The site on this target, a transcriptional regulator, poses a mixed chemical problem. Its tryptophans lie among asparagines, glutamates and arginines, beside a loop with exposed backbone groups, so a binder must cover aromatic surface without leaving buried polar atoms unpaired.

The target sequence is: MSVSTVPVMHLARPHRPVVVAGMLSELRGPTAGLVELPLRLWWNPHRAFDLSQPTMLLWMYENVLREAIRIDEIQAYIDGPTLIRVWPDLNLPRGVRAAWEARHRPLREASARR

The starting 71-residue minibinder is: MEKKKKTKKQERIIKSNLILLAEKKLRDIRENPLDNDPEETFEKFRKSMEPYRGNFPKIIEYYYKEFLKLR

The binder meets the site with its first two helices and the loop between them. The structures are predicted, and the effect of each substitution is inferred from computation rather than measured. Each mutant is made from, and compared with, the baseline, meaning the best design up to that point.

If p.Asp35Tyr is introduced into the binder, binding is predicted to stay about the same. In the connecting loop, the aspartate rests against target Pro93 and Arg94 and hydrogen-bonds to the backbone of target Arg94 and Gly95. Tyrosine keeps only the main-chain bond to Arg94, which needs no particular side chain and may explain the tolerance. The baseline keeps aspartate.

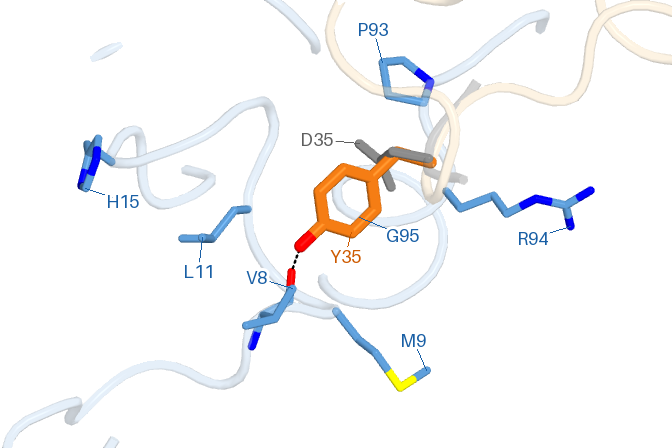
The p.Asp35Tyr substitution is shown with the old side chain gray, the new one orange, and target residues, including Pro93, Arg94 and Gly95, blue. In every panel, a dashed line is a polar contact in that particular model; the discussion ignores those that don't recur across predictions.

What p.Leu18His + p.Asp35Met does is sharply reduce predicted binding, and the pair is dropped. No reliable pose emerges, so the new contacts are unknown. Binder Leu18, in the first helix, grazes target Trp59, and a polar histidine may suit that aromatic neighbourhood poorly, although its effect cannot be separated from that of the loop methionine.

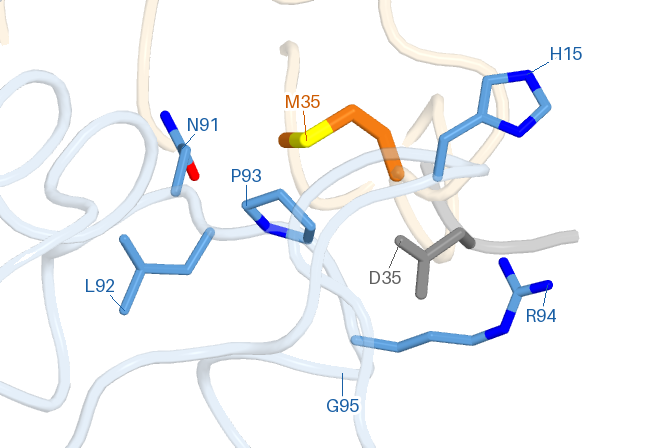
The p.Asp35Met substitution is shown near target Pro93, Arg94 and Gly95.

The p.Thr41His mutant is predicted to engage the target less strongly than the baseline does. Threonine in the second helix lies against target Asn91. Histidine keeps this contact and adds hydrogen bonds, but binder Lys44 loses its packing against target Asp89 and Leu90. The larger ring may disturb how the helix seats on this loop, and threonine stays.

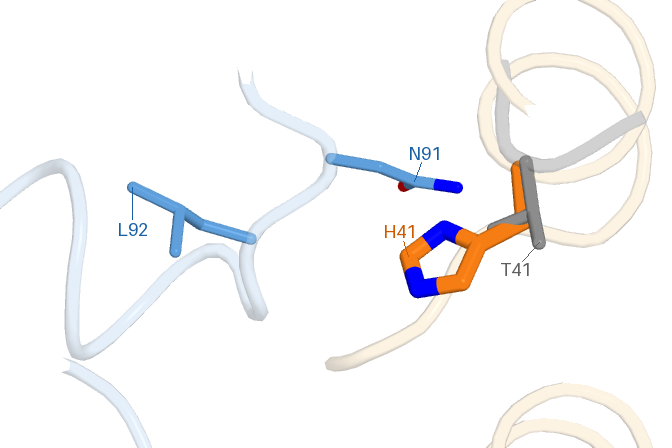
The p.Thr41His substitution is shown beside target Asn91 and Leu92.

The substitution p.Glu31Asp has no appreciable effect on modelled binding and is not kept. Shortening this first-helix side chain reduces a salt bridge with target Arg13 to a glancing contact, suggesting that the ion pair contributes little.

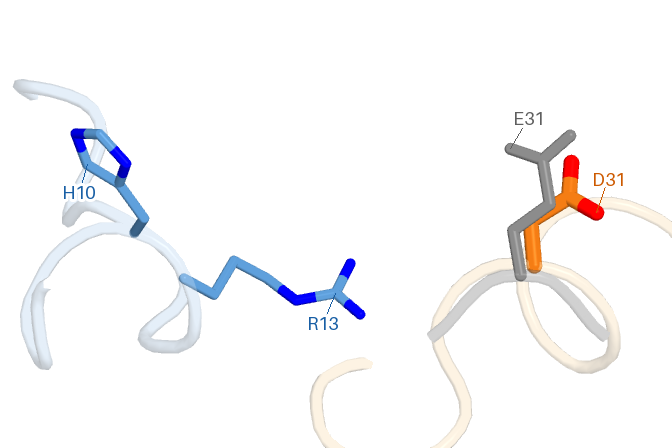
The p.Glu31Asp substitution is shown with target His10 and Arg13.

For the p.Leu34Phe + p.Asp37Leu mutant, predicted affinity falls steeply. In the baseline loop, the backbone of Leu34 hydrogen-bonds to target Arg94, and Asp37 forms a salt bridge with the same arginine. The mutant cannot be placed with confidence. Loss of the charge pair is a plausible cause, but the phenylalanine may also contribute, and neither substitution is retained.

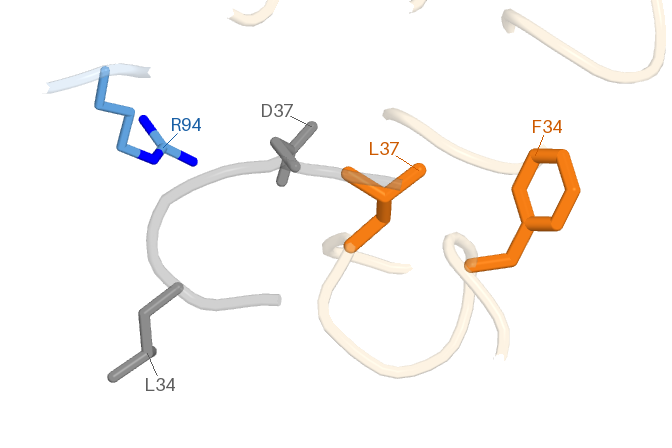
The p.Leu34Phe + p.Asp37Leu mutant is laid onto the baseline pose beside target Arg94.

If p.Leu20Gly is introduced, binding is expected to improve, and this mutant becomes the baseline. Leucine in the first helix presses against target Trp42 and Asn44, which glycine scarcely reaches. Binder Asn17 loses its packing against target Trp42 but gains a hydrogen bond to the backbone of target Ala48, while binder Tyr52 gains contact with target Trp59. Glycine usually destabilizes helices, so the benefit may come from removing bulk that hinders seating.

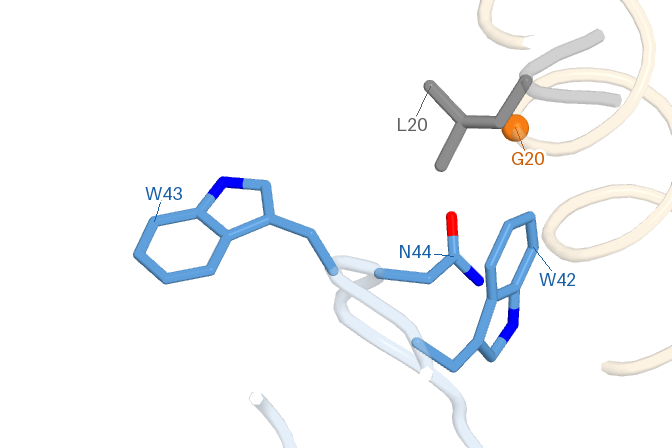
The p.Leu20Gly substitution is shown facing target Trp42, Trp43 and Asn44.

What p.Leu34Glu does is leave predicted binding much as it is, so the baseline stands. Both residues hydrogen-bond to target Arg94 through the binder's loop backbone, and the added carboxylate finds no salt bridge.

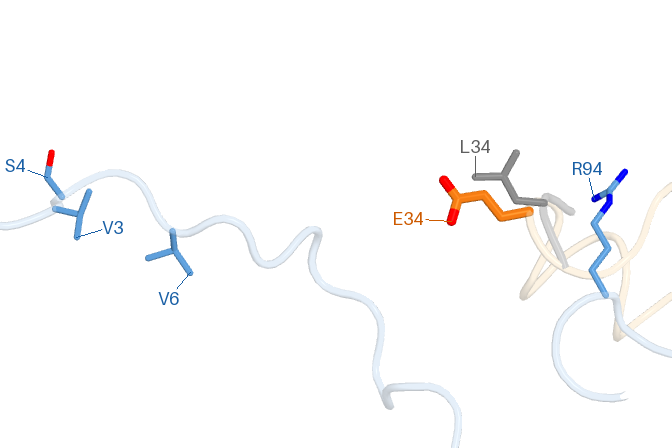
The p.Leu34Glu substitution is shown with target Val3, Ser4, Val6 and Arg94.

The p.Tyr52Ala mutant is predicted to engage the target far less strongly than the baseline does, and is discarded. From the second helix, tyrosine hydrogen-bonds to target Gln53 and covers target Thr55 and Trp59, whereas alanine makes no lasting contact. A ring with a polar tip appears well matched to this partly polar, partly aromatic patch.

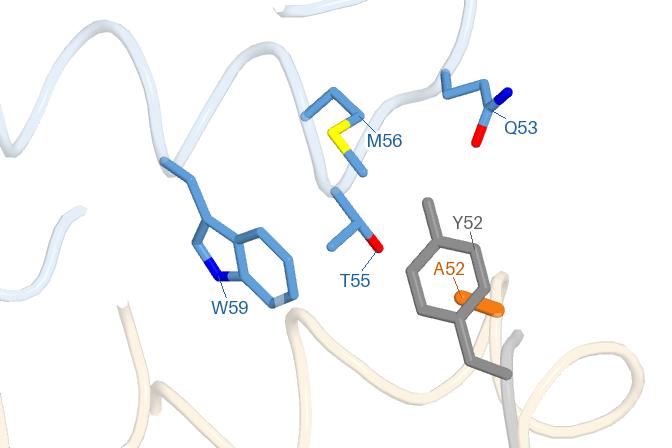
The p.Tyr52Ala substitution is shown against target Gln53, Thr55, Met56 and Trp59.

The substitution p.Asp37Glu weakens computed binding. Glutamate lies against target Arg94 without forming the aspartate's salt bridge, and binder Leu34 and Asp35 each lose a hydrogen bond to that residue. Since the charge is unchanged, the loop seems to depend on where the carboxylate sits. Aspartate remains.

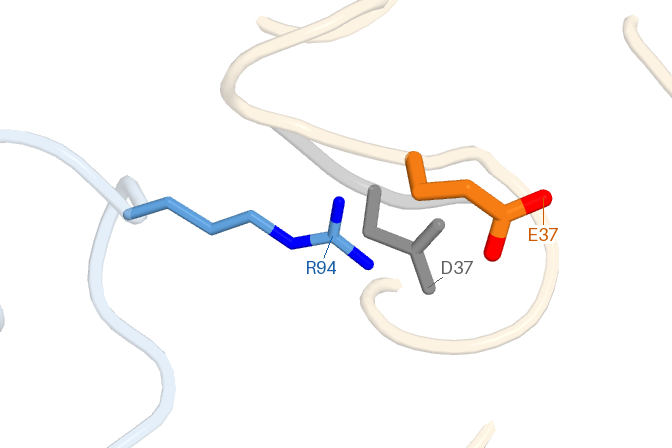
The p.Asp37Glu substitution is shown next to target Arg94.

For the p.Glu2Lys + p.Arg12Glu mutant, predicted affinity rises, and both substitutions are carried forward. Binder position 2 makes no stable target contact in either form, and position 12, in the first helix, only brushes target His46 before and after. The contacts do not explain the gain, and neither substitution can be credited alone.

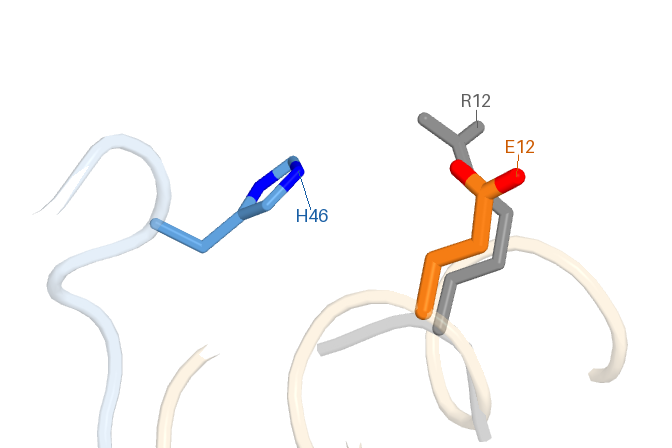
The p.Arg12Glu substitution is shown near target His46.

If p.Ser48Tyr is introduced, binding is predicted to weaken. Tyrosine preserves the backbone hydrogen bond from this second-helix position to target Thr55. It also lies against target Thr55, Leu58, Trp59 and Glu62, and hydrogen-bonds to target Glu62 and the backbone of target Asp89 and Asn91. Accommodating the ring and stripping water from these polar groups may cost more than the contacts return. Serine is retained.

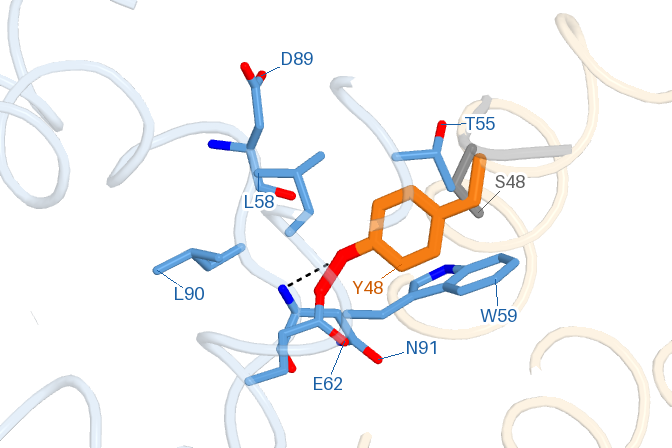
The p.Ser48Tyr substitution is shown among target Thr55, Leu58, Trp59, Glu62 and Asn91.

What p.Leu21Met does is boost predicted binding, giving a new baseline. Leucine in the first helix contacts target Trp42 and Trp59, and methionine keeps both while also reaching target Asn63. Its flexible, unbranched chain and polarizable sulfur may fit the indole rings more closely.

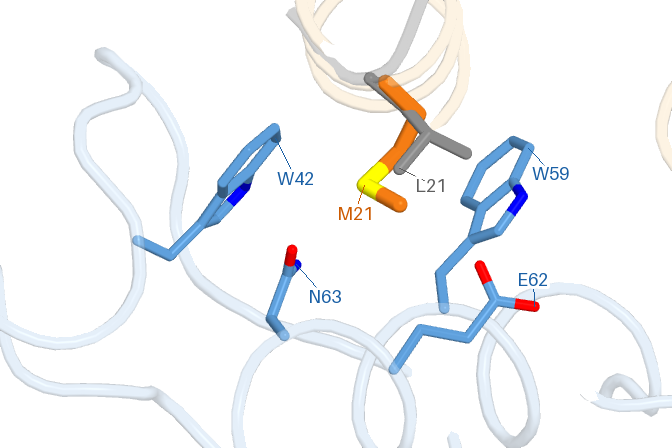
The p.Leu21Met substitution is shown with target Trp42, Trp59, Glu62 and Asn63.

The p.Lys25His mutant is predicted to engage the target about as strongly as the baseline does, and is not adopted. This first-helix position loses its salt bridge with target Glu62 but keeps a hydrogen bond to target Asn91 and now packs against it. A new salt bridge between binder Glu40 and target Arg94 may help offset the loss.

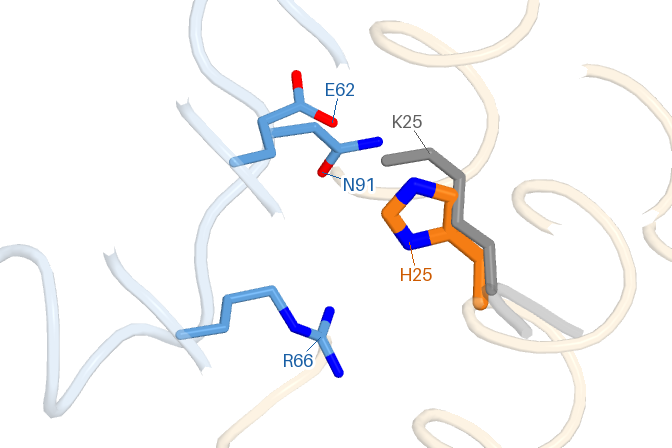
The p.Lys25His substitution is shown near target Glu62, Arg66 and Asn91.

The substitution p.Ser48Asn has essentially no effect on modelled binding, so serine stays. Asparagine makes the same backbone hydrogen bond and packing contact with target Thr55, consistent with room for a modest side chain. Binder Asp28 loses its salt bridge with target Arg66 at no evident net cost.

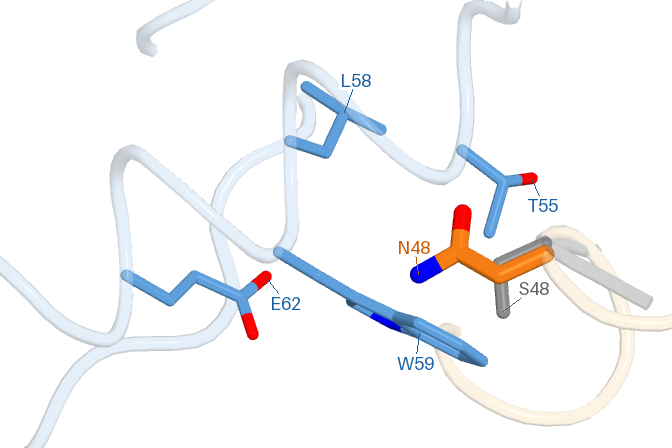
The p.Ser48Asn substitution is shown beside target Thr55, Leu58, Trp59 and Glu62.

For the p.Lys6Tyr + p.Asp28Val + p.Leu34Glu + p.Met49Ala mutant, predicted affinity rises, and all four substitutions enter the baseline. In the binder, position 6 still only skims target Gln53, Val28 gives up the salt bridge with target Arg66, and Glu34 keeps the backbone bond to target Arg94. Ala49, in the second helix, touches target Trp59 as methionine does, while binder Phe45 gains packing and binder Ser48 a hydrogen bond with that tryptophan. The smaller residue may let its neighbours approach the ring, but no single substitution is shown to cause the gain.

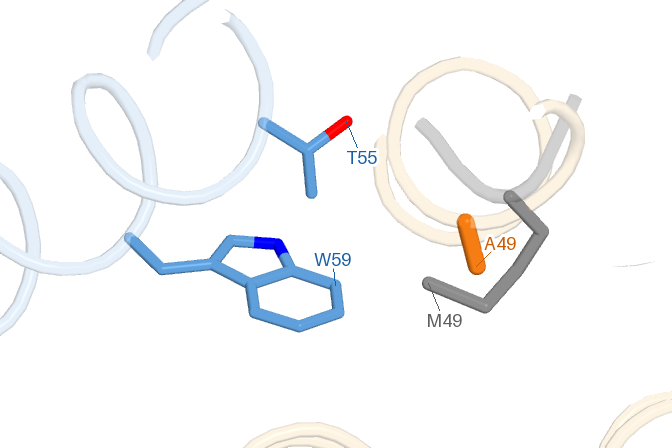
The p.Met49Ala substitution is shown facing target Thr55 and Trp59.

If p.Ile13Glu is introduced, binding is expected to stay about the same. Isoleucine in the first helix lightly touches target His46 and Ala48, and glutamate is similarly marginal against target Leu34 and His46. This peripheral position appears to tolerate a charge, and the baseline is unchanged.

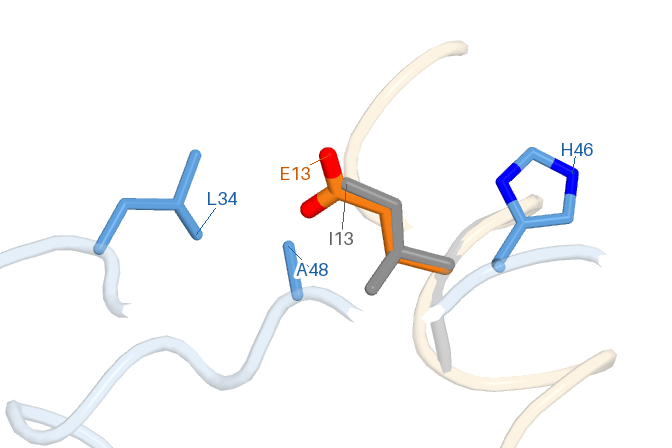
The p.Ile13Glu substitution is shown with target Leu34, His46 and Ala48.

The best design overall carries p.Glu2Lys + p.Lys6Tyr + p.Arg12Glu + p.Leu20Gly + p.Leu21Met + p.Asp28Val + p.Leu34Glu + p.Met49Ala. Its interface is confidently modelled, and its predicted binding is far better than that of the starting design.

Its sequence is: MKKKKYTKKQEEIIKSNLIGMAEKKLRVIRENPEDNDPEETFEKFRKSAEPYRGNFPKIIEYYYKEFLKLR

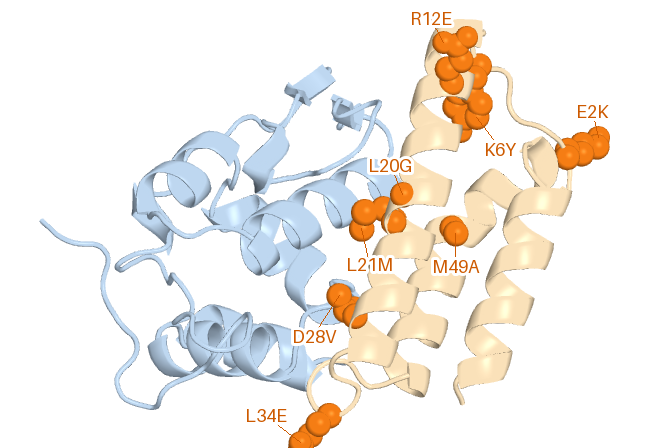
The final complex is shown with the target pale blue, the binder pale orange, and side chains that differ from the start as orange spheres.

The predictions favor a binder that surrounds target Trp42 and Trp59 without crowding them. On the binder, this means a flexible hydrophobic methionine at position 21, tyrosine at 52, minimal bulk at 20 and a small polar residue at 48. Binder Asn17 adds hydrogen bonds to target Trp42, Asn44 and Ala48, and binder Leu18, Phe45 and Ala49 line target Trp59, although none of these is tested alone. Along the target loop from Pro88 to Gly95, the favored arrangement pairs binder Asp37 with target Arg94, keeps the backbone bonds of binder positions 34 and 35, and seats binder Thr41 and Lys44 against target Asn91. Binder positions 13, 25 and 31 appear more permissive. The predictions argue against truncating binder Tyr52, lengthening binder Asp37 or placing bulky rings at binder positions 41 and 48, even where those rings add contacts.